# Minibinder designs against a Caenorhabditis F-box associated domain-containing protein

Target sequence: MYLEGDFADVKNFDKFFSLSPVLKAIQLIVNTKAEPLNPESKFYETESIHIHAPQFKGPDYLRHFRGKHIGLYCNRYETSDLIDLVNRWKSGEGFRNLEYLWISIACNENQFLNQILNEIGAKYIDATKQPPTHTVLQRFDWNRKNDTTEPIRSHAYVVRESDNLVASVQIQEDSFSFGLWDKTEEEFLKMVS

Starting binder: MMILVESKEEFKEYIKKYKEEGDDISKGFVELLEILLEIWENSDKPPIVQFDDEYLAIKIYKK

The two are predicted to dock like this:
């Protein structure tokens, strides 16, 4: 009876995470539907998560994430979820540990790209200068080797109210990415040549 | 450690191995593996599982 309902698929994974320690990295590559885990699950405390799951409801996994690095390839998201994530990060209301995010974007509608940047209150590096390249060490792979994330090179950035730290935000044809700098806005702008 | 097998019988041998370990992590992992076996019984492709120290990776393929 495991496949009788959407919740049944996820419910049994909750048991594993209730018994395991908090892991450093999780990778899921699946073609099935699954309802999200319990919001309280230790799964969401994992330092680094990579989910390649076209059938998953991406926003449900993003909303509860409490770790440092998350990569989501899924077809089920809305731009409002990205805006909410960034605004909650800026206000300090959530995503306090977030250092890196990459999300696949299936929609190629350019009319929403400027809306996202406006709604998150993005600030911009001088257009004539090169932005710094953001990478971090990736905490997961099949062979446990550390690799760097896909580089973020963006003139757009946001600033967190509580500590004045900067995050780069990049919207590309097929992705949205976010990268935290361990820099205040003043320090960050000094890096720009 | 990686679980990559061609038969359900081989997969069940891994479940037996972790049942014999008996600690809480192994018990939880057995629950996870039993779920993956049930999914396999309803699909044509075996799951691939890596589980080590502080790392978990699961590949589940379905038609």
């Amino acid at each position: 009876m495991y496949l009788e309902g959407d919740f049944a698929d996820v419910k049994n994974f909750d048991k594993f995470f209730s018994l395991s320690p908090v892991l450093k990295a999780i990778q899921l590559i699946v073609n099935t539907k699954a309802e999200p885990l319990n919001p309280e699950s230790k799964f969401y405390e994992t330092e680094s998560i990579h989910i390649h799951a076209p059938q998953f409801k991406g926003p449900d996994y993003l909303r509860h994430f409490r770790g440092k690095h998350i990569g989501l390839y899924c077809n089920r998201y809305e731009t409002s979820d990205l805006i909410d994530l960034v605004n909650r990060w800026k206000s300090g209301e959530g995503f306090r540990n977030l250092e890196y995010l990459w999300i696949s974007i299936a929609c190629n509608e350019n009319q929403f790209l400027n809306q996202i940047l406006n709604e998150i209150g993005a600030k911009y590096i001088d257009a004539t200068k090169q932005p710094p390249t953001h990478t971090v060490l990736q905490r997961f792979d099949w062979n446990r080797k550390n690799d760097t994330t896909e580089p973020i090179r963006s003139h757009a950035y946001v600033v967190r109210e509580s500590d004045n730290l900067v995050a780069s935000v990049q919207i590309q044809e097929d992705s949205f990415s976010f990268g935290l700098w361990d820099k205040t806005e003043e320090e960050f702008l000094k890096m720009v040549s | 450690m990686m679980i990559l097998v061609e038969s359900k019988e081989e997969f069940k041998e891994y479940i037996k191995k972790y049942k014999e370990e008996g600690d809480d992590i192994s018990k939880g992992f057995v629950e996870l593996l039993e779920i993956l076996l049930e999914i396999w019984e309803n699909s044509d492709k075996p799951p691939i599982v890596q589980f080590d120290d502080e790392y978990l990776a699961i590949k589940i393929y379905k038609k």

All structures and outcomes here are model predictions, and none comes from an experiment.

## Design 1

The mutation is E to S at position 38, in the binder's second helix, where E38 only grazes target M1. If you make this change, predicted binding goes down against the reference (the best design so far, here the starting binder). The model finds no reliable pose. So faint a contact hardly explains that, though serine may weaken the helix.

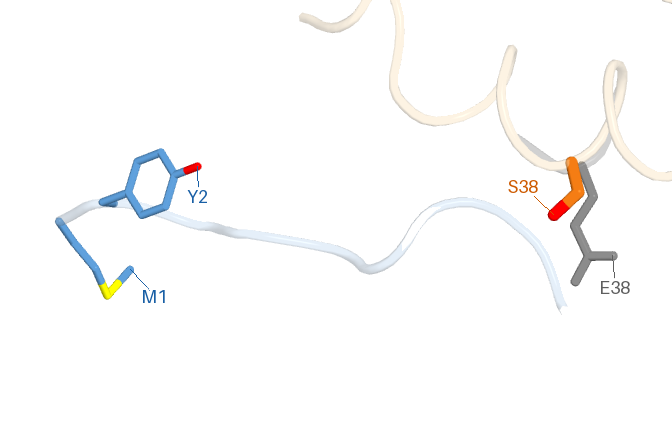
E to S at position 38 near target M1 and Y2, with the old side chain gray, the new one orange and target residues blue. Here and below, any dashes link polar atoms that lie close in one sampled model; the discussion ignores those that don't recur across predictions.

## Design 2

This design combines I to V at position 25, F to I at 51 and D to K at 53. Binder I25, in the second helix, rests on target P21; F51, in the second strand, meets target F16; and loop residue D53 brushes target L23. In this variant, the predicted bond with the target is far weaker than in the reference. Its placement is uncertain. Shrinking two hydrophobic contacts may be costly, but the charge reversal could also contribute.

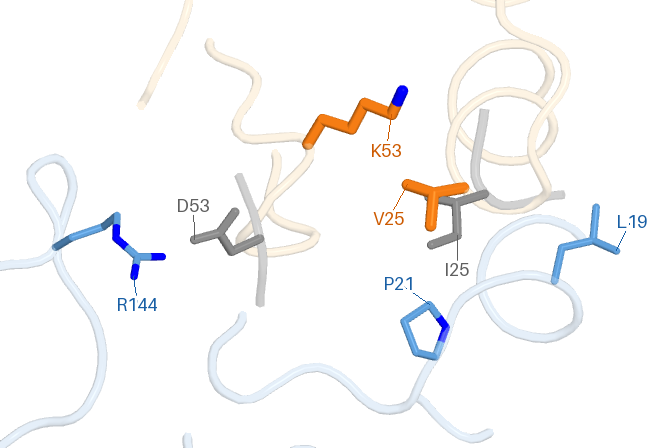
I to V at position 25 and D to K at 53, overlaid on the earlier pose, with target L19, P21 and R144.

## Design 3

L changes to F at position 56, in the binder's third strand. L56 lies against target F16 and F17 and forms backbone hydrogen bonds with target A25 and Q27. Predicted affinity for the target: much worse. No dependable pose emerges, suggesting that a rigid ring fits poorly where leucine sits.

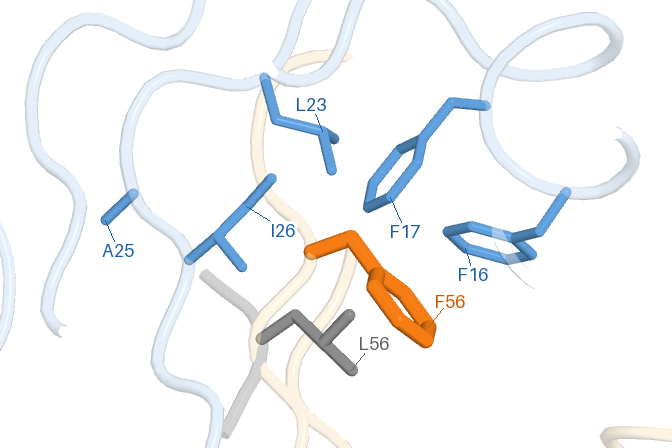
L to F at position 56 among target F16, F17, L23, A25 and I26.

## Design 4

The mutations are L to I at position 32, D to G at 52 and L to H at 56. Binder L32 reaches from the second helix to target F13 and F16, D52 forms a salt bridge with target R144, and L56 contacts target F16 and F17. Bearing these substitutions, the binder is predicted to bind far less strongly. The model cannot place it with confidence. A polar ring at 56 plausibly suits the hydrophobic patch badly, although the three effects cannot be separated.

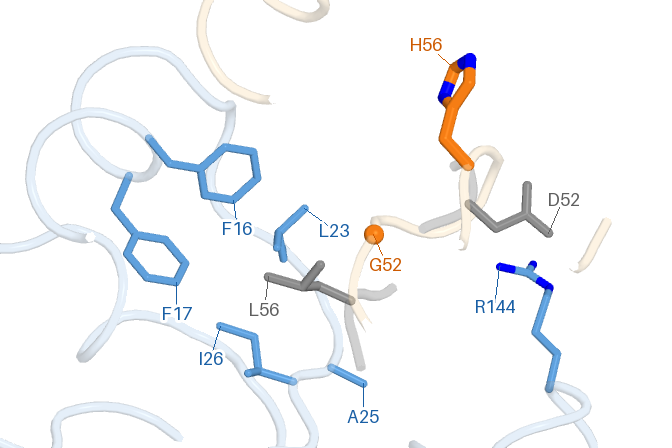
L to H at position 56 and D to G at 52, overlaid on the earlier pose, with target F16, F17 and R144.

## Design 5

S becomes T at position 43, a second-helix site with no lasting target contact. The variant's predicted grip on the target tightens, and it becomes the reference. T43 makes no lasting contact either, so the interface does not explain the gain.

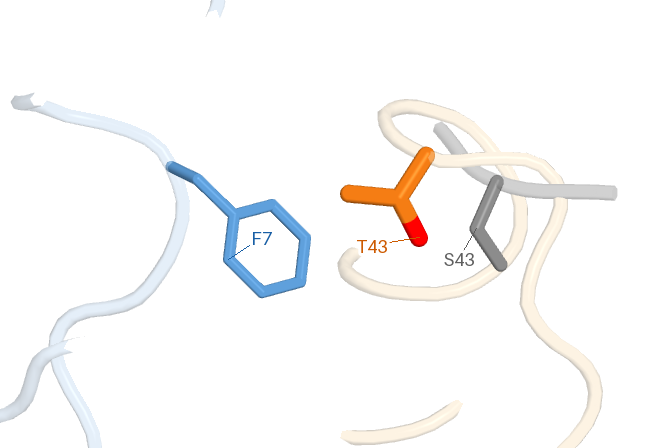
S to T at position 43, shown with target F7.

## Design 6

This design makes L to S at position 32, E to I at 54 and Y to K at 55. Binder L32 contacts target F13 and F16. Loop residue E54 bonds through its backbone to target K24 and A25 and forms a salt bridge with target R139, while Y55 lies on target A25 and hydrogen-bonds to target Q27. After these mutations, the modelled binder holds on far more loosely than the reference does. It has no reliable pose. Serine beside two phenylalanines is one suspect, and losing the tyrosine ring is another.

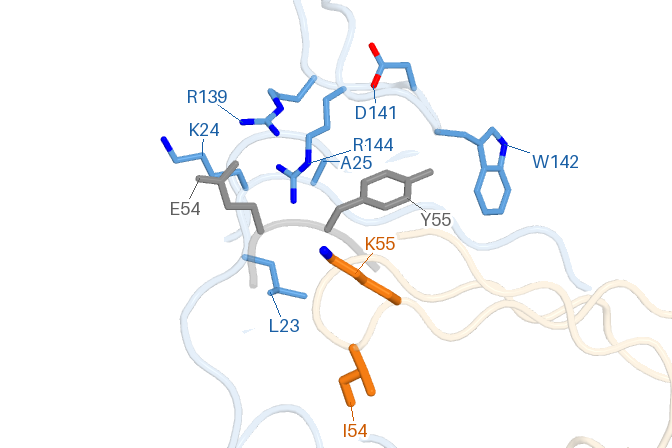
Y to K at position 55 and E to I at 54, overlaid on the earlier pose, with target K24, A25 and R139.

## Design 7

The mutation is A to F at position 57, where the binder's third strand touches target W142. If you make it, predicted binding goes down. F57 meets target Q27 and I29 instead of W142, and binder F29 loses target F16. The larger side chain may shift how the binder sits.

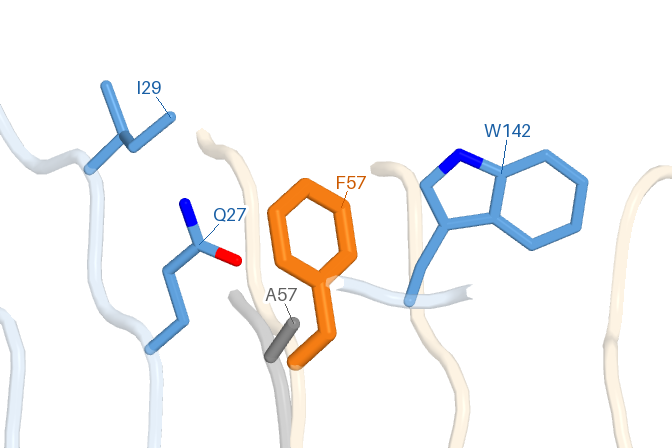
A to F at position 57 with target Q27, I29 and W142.

## Design 8

Y changes to R at position 61, a binder loop site that just brushes target I29. In this variant, the predicted bond is stronger than in the reference, which it replaces. R61 has no persistent target contact. Binder D24 gains a contact with target L19, and binder Y55 loses its hydrogen bond to target Q27, so any benefit seems indirect.

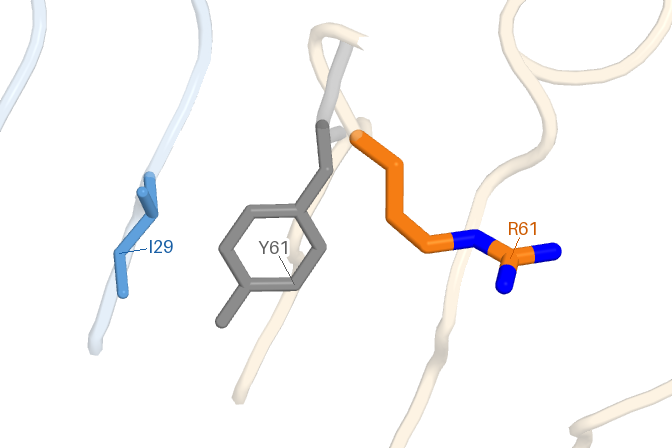
Y to R at position 61 near target I29.

## Design 9

I becomes L at position 58. Binder I58 lies against target L28, and its backbone pairs with target Q27 and I29. Predicted affinity: much worse. The model settles on no trustworthy pose. With these neighbours, the strand may depend on isoleucine's β-branched shape.

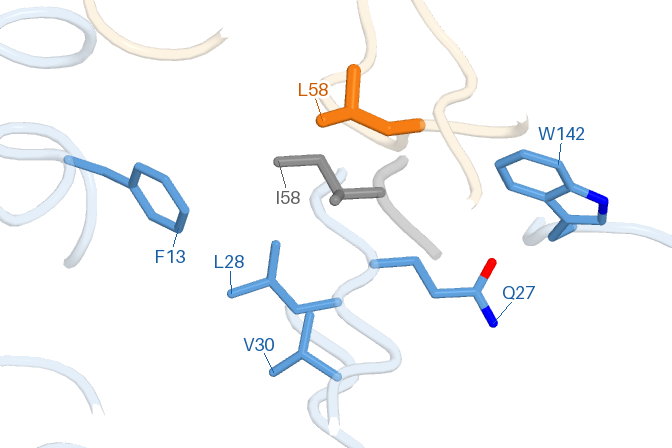
I to L at position 58, overlaid on the earlier pose, with target F13, Q27, L28 and V30.

## Design 10

The mutation is K to D at position 62, a binder loop site without a consistent target contact. Bearing it, the binder has roughly unchanged predicted binding strength, and the reference stays. D62 hydrogen-bonds to target N31, but a bond at the interface edge may do little more than replace one to water.

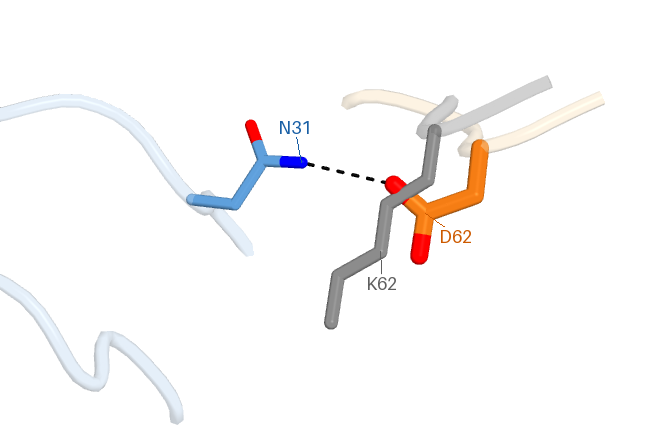
K to D at position 62 beside target N31.

## Design 11

A to F at position 57 returns, now with R61 in the binder; A57 still touches target W142. The variant's predicted grip loosens. F57 contacts target Q27, I29 and W142, and binder Y55 gains hydrogen bonds to Q27 and the W142 backbone. However, binder F29 loses target F16 and binder I48 loses W142. The ring seems to rearrange the interface without improving the overall fit.

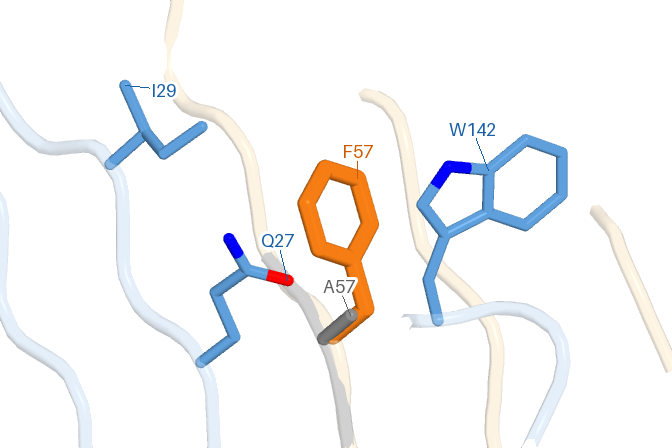
A to F at position 57 alongside target Q27, I29 and W142.

## Design 12

E changes to R at position 54. Binder E54 touches target K24, pairs its backbone with target K24 and A25, and forms a salt bridge with target R139. After the mutation, the binder is predicted to hold on about as tightly as the reference, which stays. R54 gives up the salt bridge, keeps the backbone bonds and adds contact with target L23. The backbone apparently matters more here than the charge.

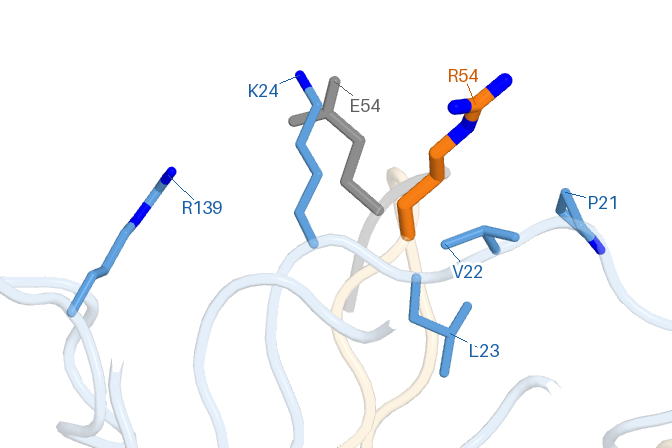
E to R at position 54 with target L23, K24 and R139.

## Design 13

N becomes I at position 42, a second-helix site with no regular target contact. If you make this change, predicted binding stays about level, so it is not kept. I42 reaches target L3 and A8, but this outlying hydrophobic patch seems to offer little.

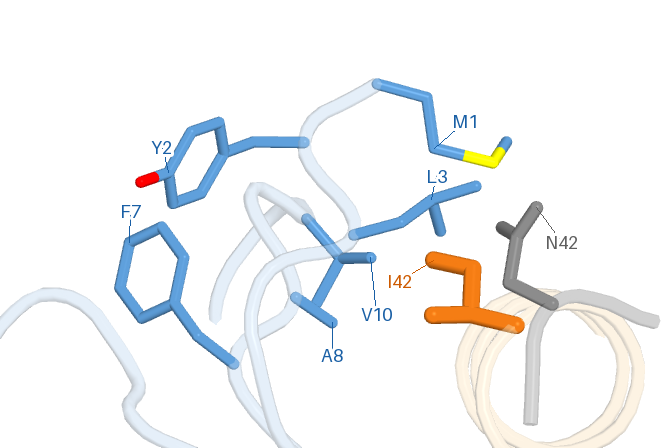
N to I at position 42 near target L3, F7 and A8.

## Design 14

The mutations are E to N at position 31, I to A at 35 and Y to E at 55. From the binder's second helix, E31 touches target K15, and I35 touches target K11 and F13. Binder Y55 contacts target A25 and R139, hydrogen-bonding to the latter. In this variant, the predicted bond is far weaker than in the reference. No convincing pose remains. Lost hydrophobic bulk at 35 or 55 is a plausible cause, though neither change is isolated.

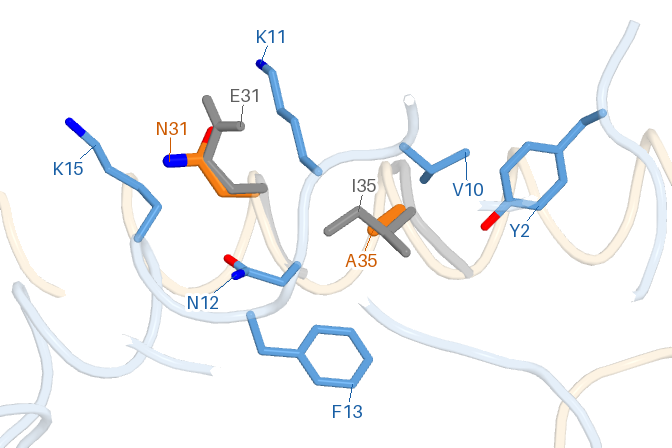
I to A at position 35 and E to N at 31, overlaid on the earlier pose, with target K11, F13 and K15.

## Design 15

E changes to Q at position 38, which has no stable target contact in the reference. Predicted affinity: about the same, with the reference retained. Q38 also stays clear of the target. Taken with the earlier serine variant, this suggests that a long, helix-friendly side chain matters more than charge.

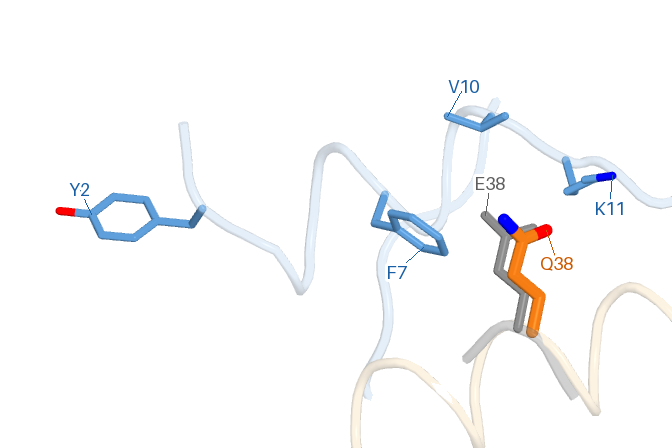
E to Q at position 38 with target Y2, F7, V10 and K11.

## Design 16

Three leucines enter: Q to L at position 50, E to L at 54 and I to L at 60. Binder Q50 touches target W142, E54 engages target K24, A25 and R139, and I60 rests on target V30 with its backbone bonded to target I29. Bearing these substitutions, the binder is expected to bind with similar strength, and the reference stands. L50 keeps W142, L54 trades the salt bridge for target P21 and L23, and L60 adds target T32. The backbone bonds survive, which may explain the tolerance.

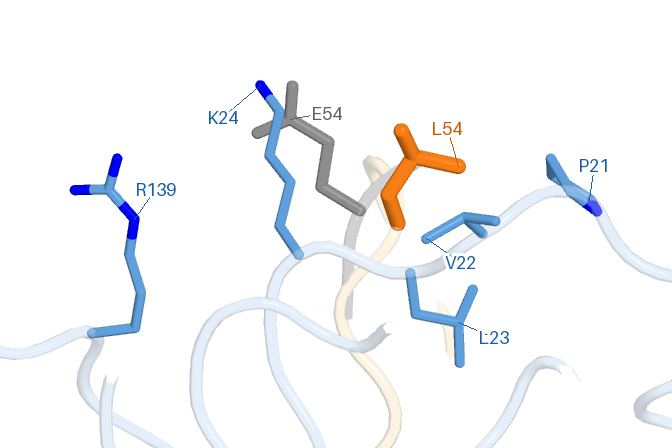
E to L at position 54 with target P21, L23, K24 and R139.

## Design 17

This design makes A to F at position 57, I to L at 58 and K to Y at 59, all in the third strand. Binder A57 touches target W142, I58 contacts target L28 and pairs with target Q27 and I29, and K59 lies against I29. The variant's predicted grip tightens, and it becomes the reference.

F57 meets target Q27 and I29, Y59 also covers I29, and L58 adds target F13. Binder I60 gains a backbone bond to target N31, and binder F51 and L56 gain target L23 and I26, respectively. Binder D24, F29 and I48 each lose a contact. F57 and L58 each do harm alone, so the strand probably repacks as a unit. Y59 is never tested alone, leaving its share unknown.

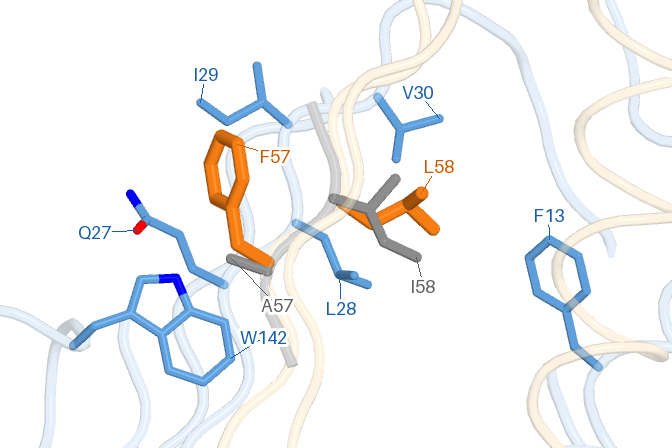
I to L at position 58 and A to F at 57 with target F13, Q27, L28 and I29.

## Design 18

E becomes N at position 31, where binder E31 touches target K15 and forms a salt bridge with it. After this mutation, the binder is predicted to hold on about as tightly as the reference, which stays. N31 keeps the contact without the salt bridge, so that charge pair appears dispensable. This hints that the other two mutations drive the loss in design 14, although its reference differs.

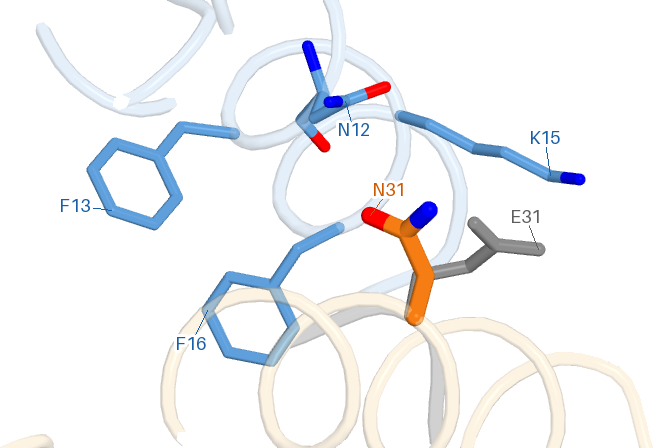
E to N at position 31 with target N12, F13, K15 and F16.

## The best design and what the predictions favor

Design 17 is the best overall, with a confidently modelled interface and far better predicted binding than the start. It carries T43, F57, L58, Y59 and R61.

Final binder: MMILVESKEEFKEYIKKYKEEGDDISKGFVELLEILLEIWENTDKPPIVQFDDEYLFLYIRKK

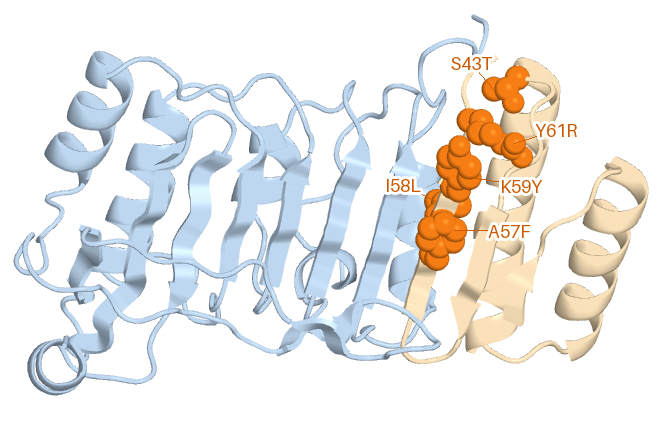
The final complex, with the target pale blue, the binder pale orange and side chains that differ from the start as orange spheres.

The predictions favor a binder whose positions 54, 56, 58 and 60 pair backbone to backbone with the target stretch from K24 to N31. Hydrophobic side chains cover target F13, F16 and F17: binder L32 and I35 from the helix, and F51, L56 and L58 from the strands. Position 56 prefers leucine to phenylalanine. Variants that shrink binder I25, L32, I35 or F51, or put a charge in place of Y55, all fare badly, though always alongside other mutations.

Near target Q27 and I29, the predictions favor binder F57, L58 and Y59 as a set; avoid introducing F57 or L58 alone. Binder T43 and R61 help without lasting target contacts, and position 38 does better with a long polar residue than with serine. The salt bridges at binder positions 31 and 54 appear optional, and extra edge contacts from 42 or 62 bring no clear predicted gain.